The starting design is an antibody Fv modelled against a WYL domain-containing protein from Bacteroidota.

Target: MPFNKEASIRYMIIDSCLTDRYKPFPSIFDLMEKCEVRLGKQFSVSTIQKDIKAMKEDEELGYMAPIRYSRSEDGYYYADENYTIKKVPLNSDEIESLEFAAGIL

Starting design: VH: QVQLQESGPGLVEPSGTLSLTCAVSGGSITEDVSMTWVRQTPGTGLEWIGEIYYDGKANYNPSLKSRVTISVDKSKNQFSLKLSSVIAADTAAYYCARLIFLELFIFYWGQGTLVTVSS VL: DIQMTQSPSSLSASVGDRVSITCRASQNIYDLLNWYQQKPGKAPKLLINAATNLQSGVPSRVSGSGSGTDFTLTISSLQSEDFATYYCQQLRSTPFTFGQGTKVEIK

Folding the sequences together gives this model.
């Protein structure tokens, strides 16, 4: 998968939602709204679902995040309460994306 | 590959209870999917009846809610439909289906079974 | 409830024609729309999920477009096996409602 700076920023936003202990089980729409507010553009359900799949399964990305979905809660969660992508070692592309996100914040 | 097969009586008397079972094979009933009933008549077209989740919670079409019960048996990998107080208008093809939310809302259908409400 | 309005309700076309079927949602459903083909006596067959994603084994002459409230299914060169009824379904919220269908008849 080629590096995508915008997607890397979305991964960080999704991680922030999944680690927020005051708002458990964010829905797909909660994630889309947070990305829209932070990045100033609308994202499709398909885009956010693909991001989550990449965070879970993309071996080149390397997060292998323990994201699960509860249909009855209509929401996502980390199976490991202490997980965050922020603890995964950064490569040069990830460092560049973090620098970009910091410039936006 | 996941397969869905409906079974149950094809004929039900008026005021009786329509009862169907859907057997799921090639995959498990898991927390990330919902198991669904849909029916079809020439007059009303395709109508979503309701869905059930891994934890046994169900969500029904408001139009049928007073008469419908959906149940799940995880040990048998099956789910069921009961529709009470049936009338001629409940004559339809009944389908079970599986919604996979995480695969961009893919809706996998069973083969369907015709249920006739007649004396 | 989200209402799905399909048009036309029927159409007649010749082999080789380009046909389009539209579906309008009563409110924003993002890209949460599936298209189905149904032949008599058979279950609906999923053609397209999430508005644009063509299912495996579906010919490339079939495509989907749209987002929000307006969606289109297109068959670029109609074949005899495309004689069927086509349905859309919204997956935004329960009840997951369907369009009333479009019957495609081969002249």
């Amino acid at each position: 998968m080629p590096f995508n700076k915008e997607a890397s920023i979305r991964y960080m936003i999704i991680d922030s939602c999944l680690t927020d202990r005051y708002k458990p089980f964010p829905s797909i729409f909660d994630l889309m709204e947070k990305c829209e507010v932070r990045l100033g553009k609308q994202f499709s359900v398909s885009t956010i679902q693909k991001d989550i799949k990449a965070m879970k399964e993309d071996e080149e990305l390397g997060y292998m995040a323990p994201i699960r979905y509860s249909r009855s809660e209509d929401g996502y969660y980390y199976a490991d309460e202490n997980y965050t992508i922020k603890k995964v070692p950064l490569n040069s592309d990830e460092i560049e994306s973090l620098e970009f996100a910091a410039g936006i914040l | 590959q996941v397969q869905l097969q409906e079974s149950g009586p094809g004929l039900v008397e008026p005021s009786g209870t329509l009862s169907l079972t859907c057997a799921v094979s090639g995959g498990s009933i898991t927390e990330d999917v919902s198991m669904t009933w849909v029916r079809q008549t020439p007059g009303t077209g395709l109508e979503w009846i309701g869905e059930i989740y891994y934890d046994g919670k169900a969500n029904y079409n408001p139009s049928l809610k007073s008469r419908v019960t959906i149940s799940v048996d995880k040990s048998k990998n099956q789910f069921s439909l009961k529709l009470s107080s049936v009338i001629a208008a409940d004559t339809a093809a009944y389908y079970c289906a599986r919604l996979i939310f995480l695969e961009l809302f893919i809706f996998y259908w069973g083969q369907g079974t015709l249920v006739t409400v007649s004396s | 409830d989200i209402q799905m309005t399909q048009s036309p309700s029927s159409l007649s076309a010749s082999v080789g024609d380009r046909v389009s079927i539209t579906c309008r949602a009563s409110q924003n459903i993002y890209d949460l729309l599936n298209w189905y083909q149904q032949k008599p006596g058979k279950a609906p067959k999923l053609l397209i999920n999430a508005a644009t994603n063509l299912q495996s084994g579906v010919p490339s002459r079939v495509s989907g477009s749209g987002s929000g409230t307006d969606f289109t299914l297109t068959i670029s060169s109609l074949q005899s096996e495309d004689f069927a009824t086509y349905y859309c379904q919204q997956l935004r919220s329960t009840p997951f409602t369907f369009g009333q269908g479009t019957k495609v008849e081969i002249k």

Binder residues carry H: for the heavy chain or L: for the light chain, numbered sequentially along each, while target residues have no prefix. All structures and outcomes here are model predictions, so experiments might show different effects on binding.

CDR-H1 and CDR-H2 gather around a target loop containing Arg71 and Ser72. CDR-H3 lies against the strand residues Tyr69 and Tyr76 and hydrogen-bonds to Gln49 on a helix. The light chain covers the helical residues Phe29, Met32, Val45 and Ser46.

The first variant puts tyrosine in place of L:Leu32, a CDR-L1 residue resting against Phe29 and Val45. It ranks far worse than the start, and the model cannot place the binder reliably. A rigid aromatic ring may be too large for this hydrophobic spot.

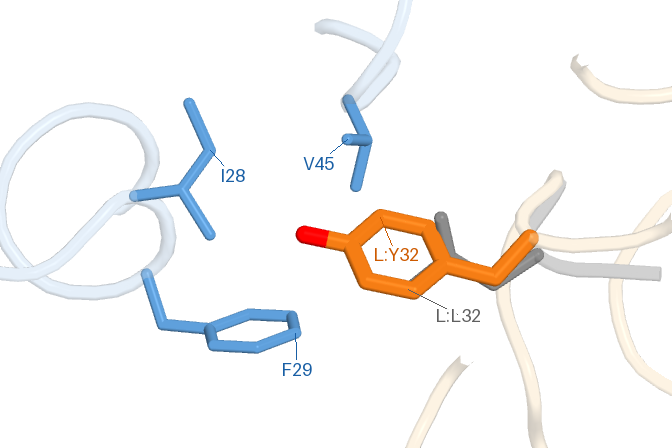
Tyrosine in place of L:Leu32 near Ile28, Phe29 and Val45, with the old side chain gray, the new one orange and target residues blue. Throughout, dashed lines are the polar contacts of just the one model drawn; the text counts only contacts that most of the models share.

In CDR-H3, valine goes in place of H:Phe105, which only grazes Val45 and Gln49. Predicted affinity is about unchanged. Valine still brushes Gln49, while neighboring H:Leu104 loses its contacts with Ser46 and Gln49. The ring seems to contribute little in this setting, but with no gain, the starting design remains the parent, the best so far on which each variant is built.

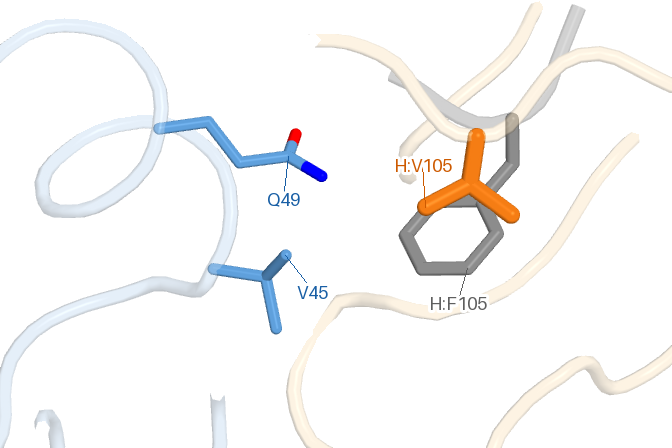
Valine in place of H:Phe105, with Val45 and Gln49.

Next comes leucine in place of H:Phe101, whose ring meets Ile28, Tyr69 and Tyr76 while its backbone hydrogen-bonds to Gln49. The mutation is computed to be strongly unfavorable, leaving no dependable pose. Leucine keeps the hydrophobic character, so shape may matter here.

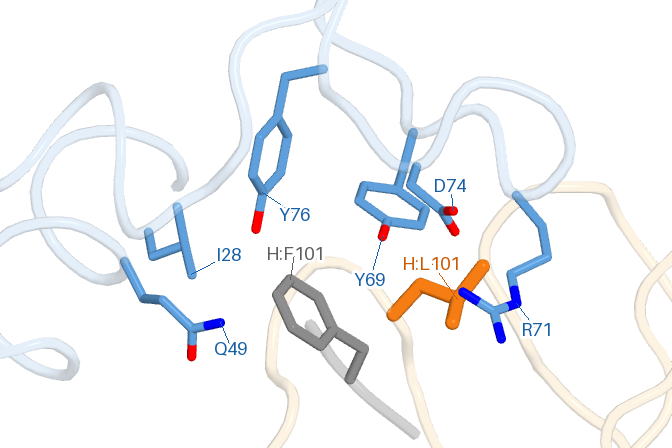
Leucine in place of H:Phe101, among Ile28, Gln49, Tyr69 and Tyr76.

Arginine in place of H:Phe101 brings a long, charged side chain to the same contacts. Predicted affinity falls sharply, and the binder's position is again uncertain. A positive charge among these rings, and near Arg71, is plausibly hard to accommodate.

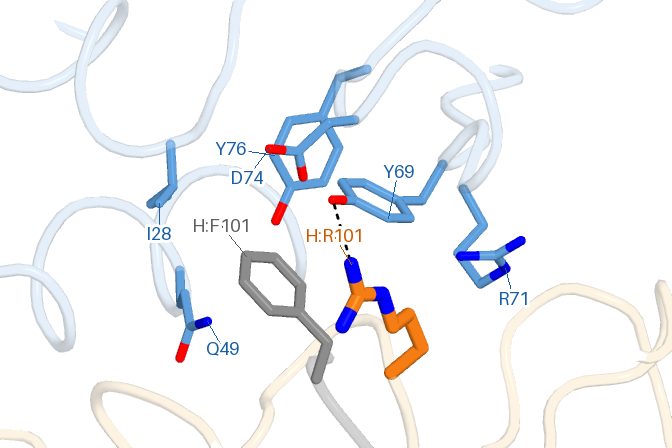
Arginine in place of H:Phe101, with Ile28, Tyr69, Arg71 and Tyr76.

Over in CDR-H2, H:Tyr53 leans on Arg71 and Ser72. With phenylalanine in place of this tyrosine, the modelled interaction gets weaker. The new ring touches the same residues, so the contacts do not explain the drop, though the missing hydroxyl may have suited these polar surroundings.

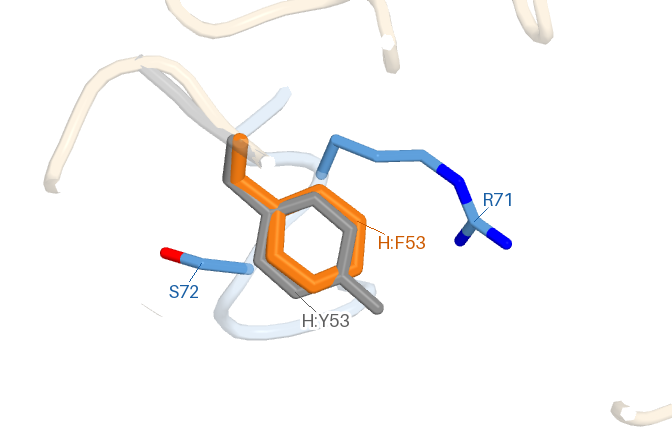
Phenylalanine in place of H:Tyr53, beside Arg71 and Ser72.

Threonine in place of H:Tyr53 offers Arg71 and Ser72 a much smaller partner. This variant ranks better and becomes the parent. Threonine keeps both contacts, H:Lys57 now touches Ser72 and hydrogen-bonds to its backbone, and H:Glu31 adds packing against Tyr77. Removing the ring while retaining a hydroxyl probably lets the surrounding loops settle closer.

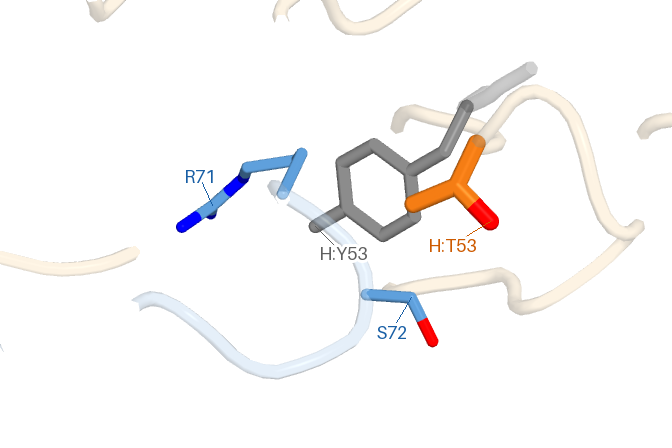
Threonine in place of H:Tyr53, beside Arg71 and Ser72.

The next variant combines glutamine in place of H:Phe101, methionine in place of H:Leu102 and histidine in place of H:Leu104. In the current parent, the phenylalanine meets Tyr69 and Arg71, H:Leu102 lies against Tyr69 and Tyr76, and H:Leu104 touches Ser46 and Gln49. Predicted affinity falls. Glutamine hydrogen-bonds to Tyr69, Arg71 and Asp74, and methionine extends to Lys56, Ile67 and Arg68, but histidine hardly reaches Gln49. The backbone hydrogen bonds from H:101 and H:104 to Gln49 are gone, which may outweigh the additions.

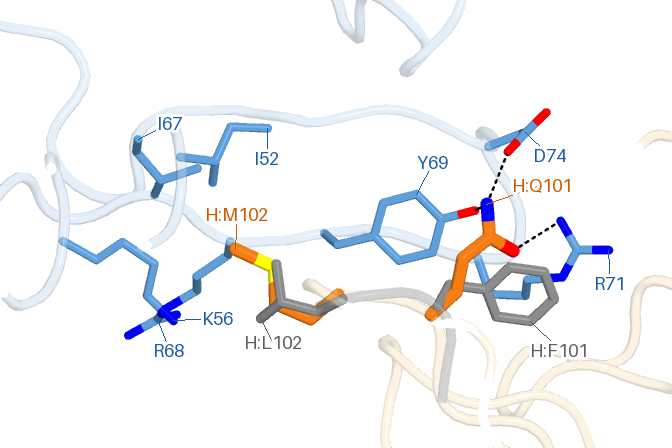
Methionine in place of H:Leu102 and glutamine in place of H:Phe101, with Lys56, Ile67, Arg68, Tyr69, Arg71 and Asp74.

In CDR-L1, leucine goes in place of L:Asp31, which hydrogen-bonds to Ser46 and to the backbone of both Val45 and Ser46. The result ranks far worse, with no trustworthy binding arrangement. Aspartate is well suited to accepting hydrogen bonds from exposed backbone amides near the start of a helix, a likely role here that leucine cannot fill.

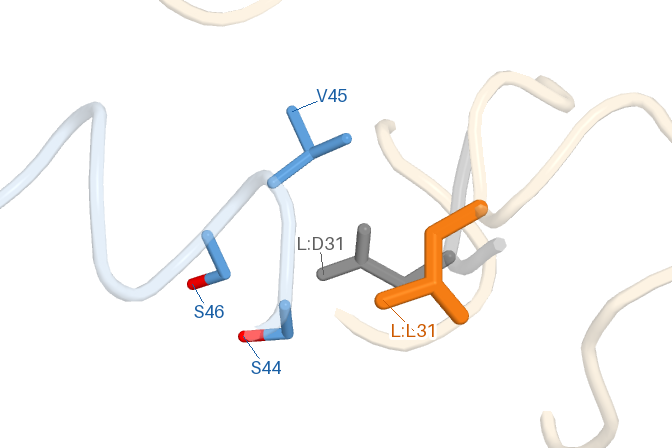
Leucine in place of L:Asp31, next to Ser44, Val45 and Ser46.

Asparagine in place of H:Asp32 removes a charge from a CDR-H1 residue that sits against Tyr69. This is computed to be unfavorable. The Tyr69 contact survives, and H:Glu31 even gains one there, so the contacts offer no explanation. The negative charge may be useful this close to Arg71.

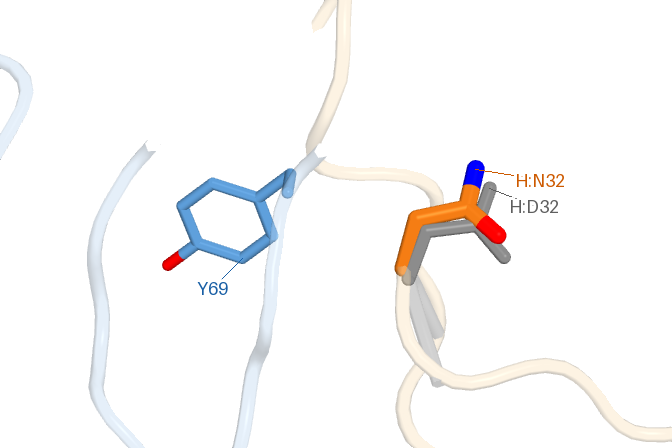
Asparagine in place of H:Asp32, against Tyr69.

Another variant has leucine in place of H:Ser34, leucine in place of H:Phe101 and lysine in place of L:Asp31. The serine skims Arg71, the phenylalanine touches Tyr69 and Arg71, and the aspartate bonds to Val45 and Ser46. The modelled interaction gets much weaker, and the pose is unresolved. Leucine at H:101 and loss of this aspartate were each costly in earlier variants, so either could be responsible.

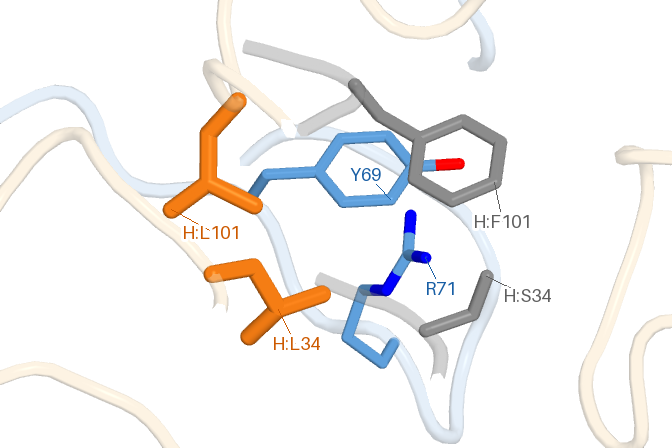
Leucine in place of both H:Phe101 and H:Ser34, with Tyr69 and Arg71.

Arginine in place of H:Glu51 then arrives with serine in place of H:Asn59 and methionine in place of H:Phe105. The glutamate forms a salt bridge with Arg71, the asparagine lightly touches that same residue, and the phenylalanine now rests on Gln49. Predicted affinity drops steeply, and the model finds no convincing placement. Turning a salt bridge into a pair of positive charges is the likeliest cause, although that mutation is not tested alone.

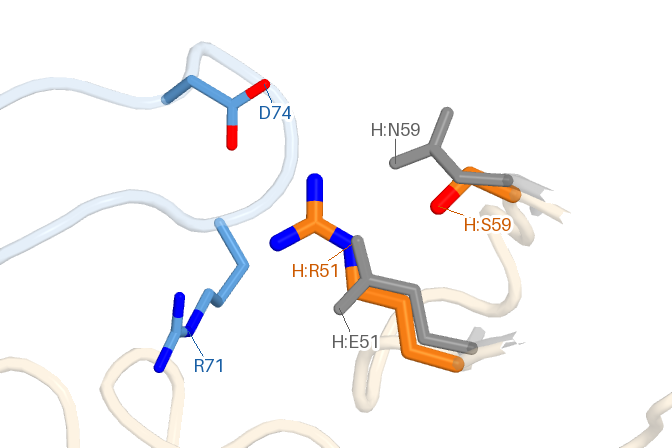
Arginine in place of H:Glu51 and serine in place of H:Asn59, near Arg71 and Asp74.

The following combination is tyrosine in place of H:Phe101, proline in place of H:Phe105 and asparagine in place of L:Asp31. Between them, the old residues contact Tyr69, Arg71, Gln49, Val45 and Ser46. It ranks far worse. Tyrosine keeps only Tyr69, proline makes no lasting contact, and asparagine bonds to Gln49 instead of Val45 and Ser46. H:Glu103 gains a salt bridge with Lys56, but H:Asp32 and H:Leu102 leave Tyr69, and H:Glu31 loses its packing on Tyr77. Such scattered changes suggest that the binder has shifted.

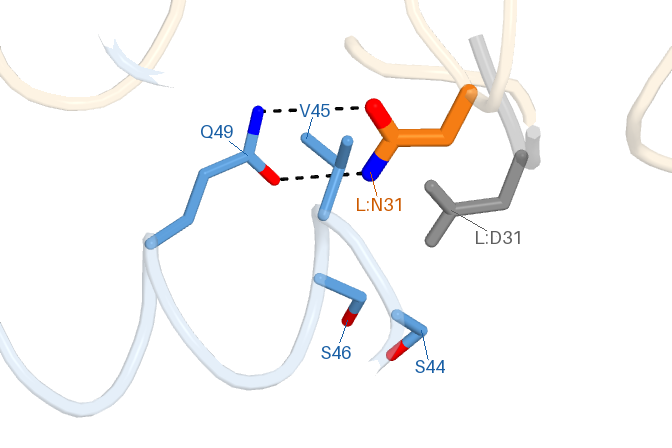
Asparagine in place of L:Asp31, with Ser44, Val45, Ser46 and Gln49.

Tryptophan in place of H:Phe101 is tried alongside isoleucine in place of H:Leu104 and glutamine in place of L:Tyr30. The phenylalanine and leucine both bond to Gln49 through their backbones, and the tyrosine spans Phe29, Met32 and Val45. The set is computed to be unfavorable. Tryptophan holds on to Tyr69 and Arg71, but both bonds to Gln49 vanish, and glutamine retains only Phe29. A looser hold on the helices probably accounts for the loss.

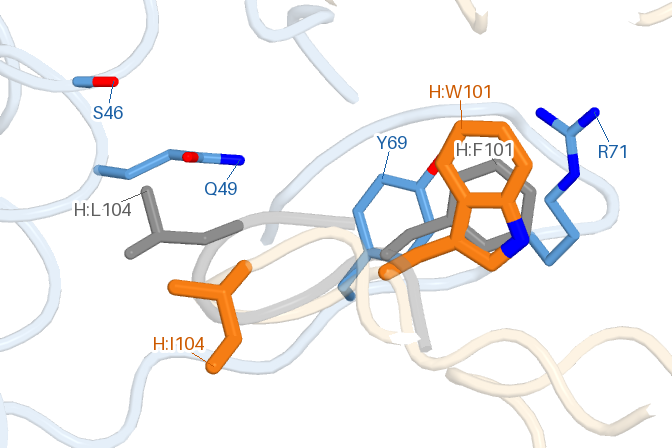
Tryptophan in place of H:Phe101 and isoleucine in place of H:Leu104, with Ser46, Gln49, Tyr69 and Arg71.

Next are valine in place of H:Phe101, glutamate in place of H:Leu102 and alanine in place of L:Leu32. The old heavy-chain pair meets Gln49, Tyr69, Arg71 and Tyr76, while the light-chain leucine touches Phe29 and Val45. Predicted affinity rises, making this the new parent. Valine keeps Tyr69 and the backbone bond to Gln49, glutamate lies against Tyr69 and Tyr76, and alanine still reaches Phe29.

Elsewhere, H:Leu104 gains Val45, H:Phe105 gains Phe29 and H:Glu31 gains Ser70. In exchange, H:Asp32 leaves Tyr69, L:Tyr30 leaves Val45, and L:Asp31 loses its bond to the Ser46 backbone. Smaller side chains may let CDR-H3 nestle against the helices, though no single mutation can take the credit. Evidently H:101 need not be aromatic in this company.

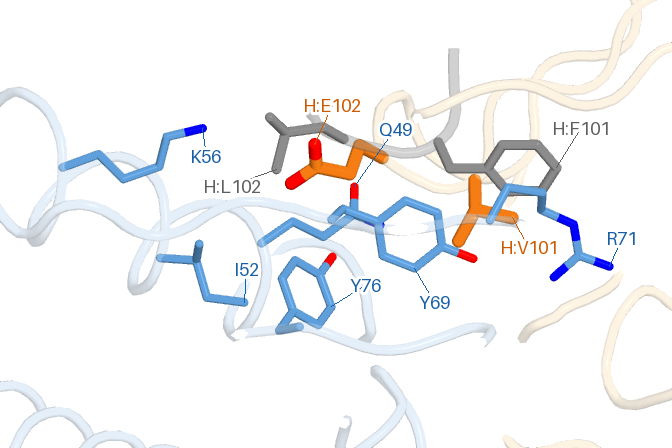
Glutamate in place of H:Leu102 and valine in place of H:Phe101, with Gln49, Lys56, Tyr69 and Tyr76.

On that parent go isoleucine in place of H:Val33, leucine in place of H:Ser34 and alanine in place of L:Leu91. The valine grazes Arg71, the serine now sits against it, and the light-chain leucine just reaches Phe29. The modelled interaction gets much weaker. Isoleucine has no stable contact, leucine still meets Arg71, and alanine stays at the edge of Phe29. New hydrogen bonds form to Gln49, Glu33 and Ser46, but H:Glu31 loses its bonds to Arg71 and Tyr77 and its contact with Ser70. Extra bulk in CDR-H1 may push that loop out of position.

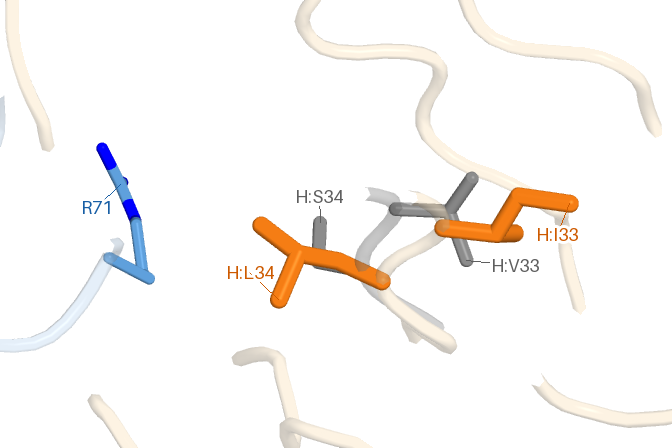
Leucine in place of H:Ser34 and isoleucine in place of H:Val33 near Arg71, with the old binder laid onto the new pose.

The best design overall therefore carries H:Thr53, H:Val101, H:Glu102 and L:Ala32. It ranks far better than the start, and its interface is predicted with confidence.

Final design: VH: QVQLQESGPGLVEPSGTLSLTCAVSGGSITEDVSMTWVRQTPGTGLEWIGEITYDGKANYNPSLKSRVTISVDKSKNQFSLKLSSVIAADTAAYYCARLIVEELFIFYWGQGTLVTVSS VL: DIQMTQSPSSLSASVGDRVSITCRASQNIYDALNWYQQKPGKAPKLLINAATNLQSGVPSRVSGSGSGTDFTLTISSLQSEDFATYYCQQLRSTPFTFGQGTKVEIK

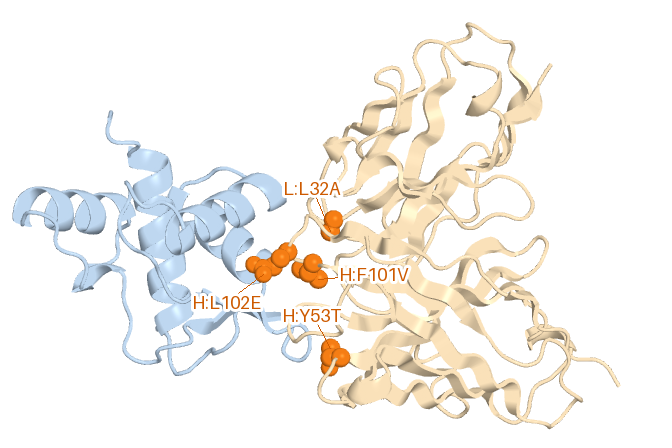
The whole final complex, with the target pale blue, the binder pale orange and side chains that differ from the start as orange spheres.

Around Arg71 and Ser72, the predictions favor compact, polar partners: H:Glu51 for the salt bridge, H:Glu31 bonding to the Arg71 backbone and Tyr77, small H:Ser34 and H:Thr53, and H:Asp55 and H:Lys57 bonding to Ser72. In the center, they favor a CDR-H3 that covers Tyr69 and Tyr76 while keeping backbone bonds from H:101 and H:104 to Gln49. Valine at H:101 achieves this together with H:Glu102 and L:Ala32.

On the helices, the preferred arrangement has L:Asp31 bonding to the Val45 backbone, with L:Tyr30, L:Ala32, L:Arg92, H:Leu104 and H:Phe105 covering the hydrophobic patch of Phe29, Met32 and Val45. The predictions argue against an aromatic ring at L:32, leucine or arginine at H:101, and removing the negative charge at L:31 or H:32. Less directly, they also discourage a positive charge at H:51 and added bulk at H:33 and H:34.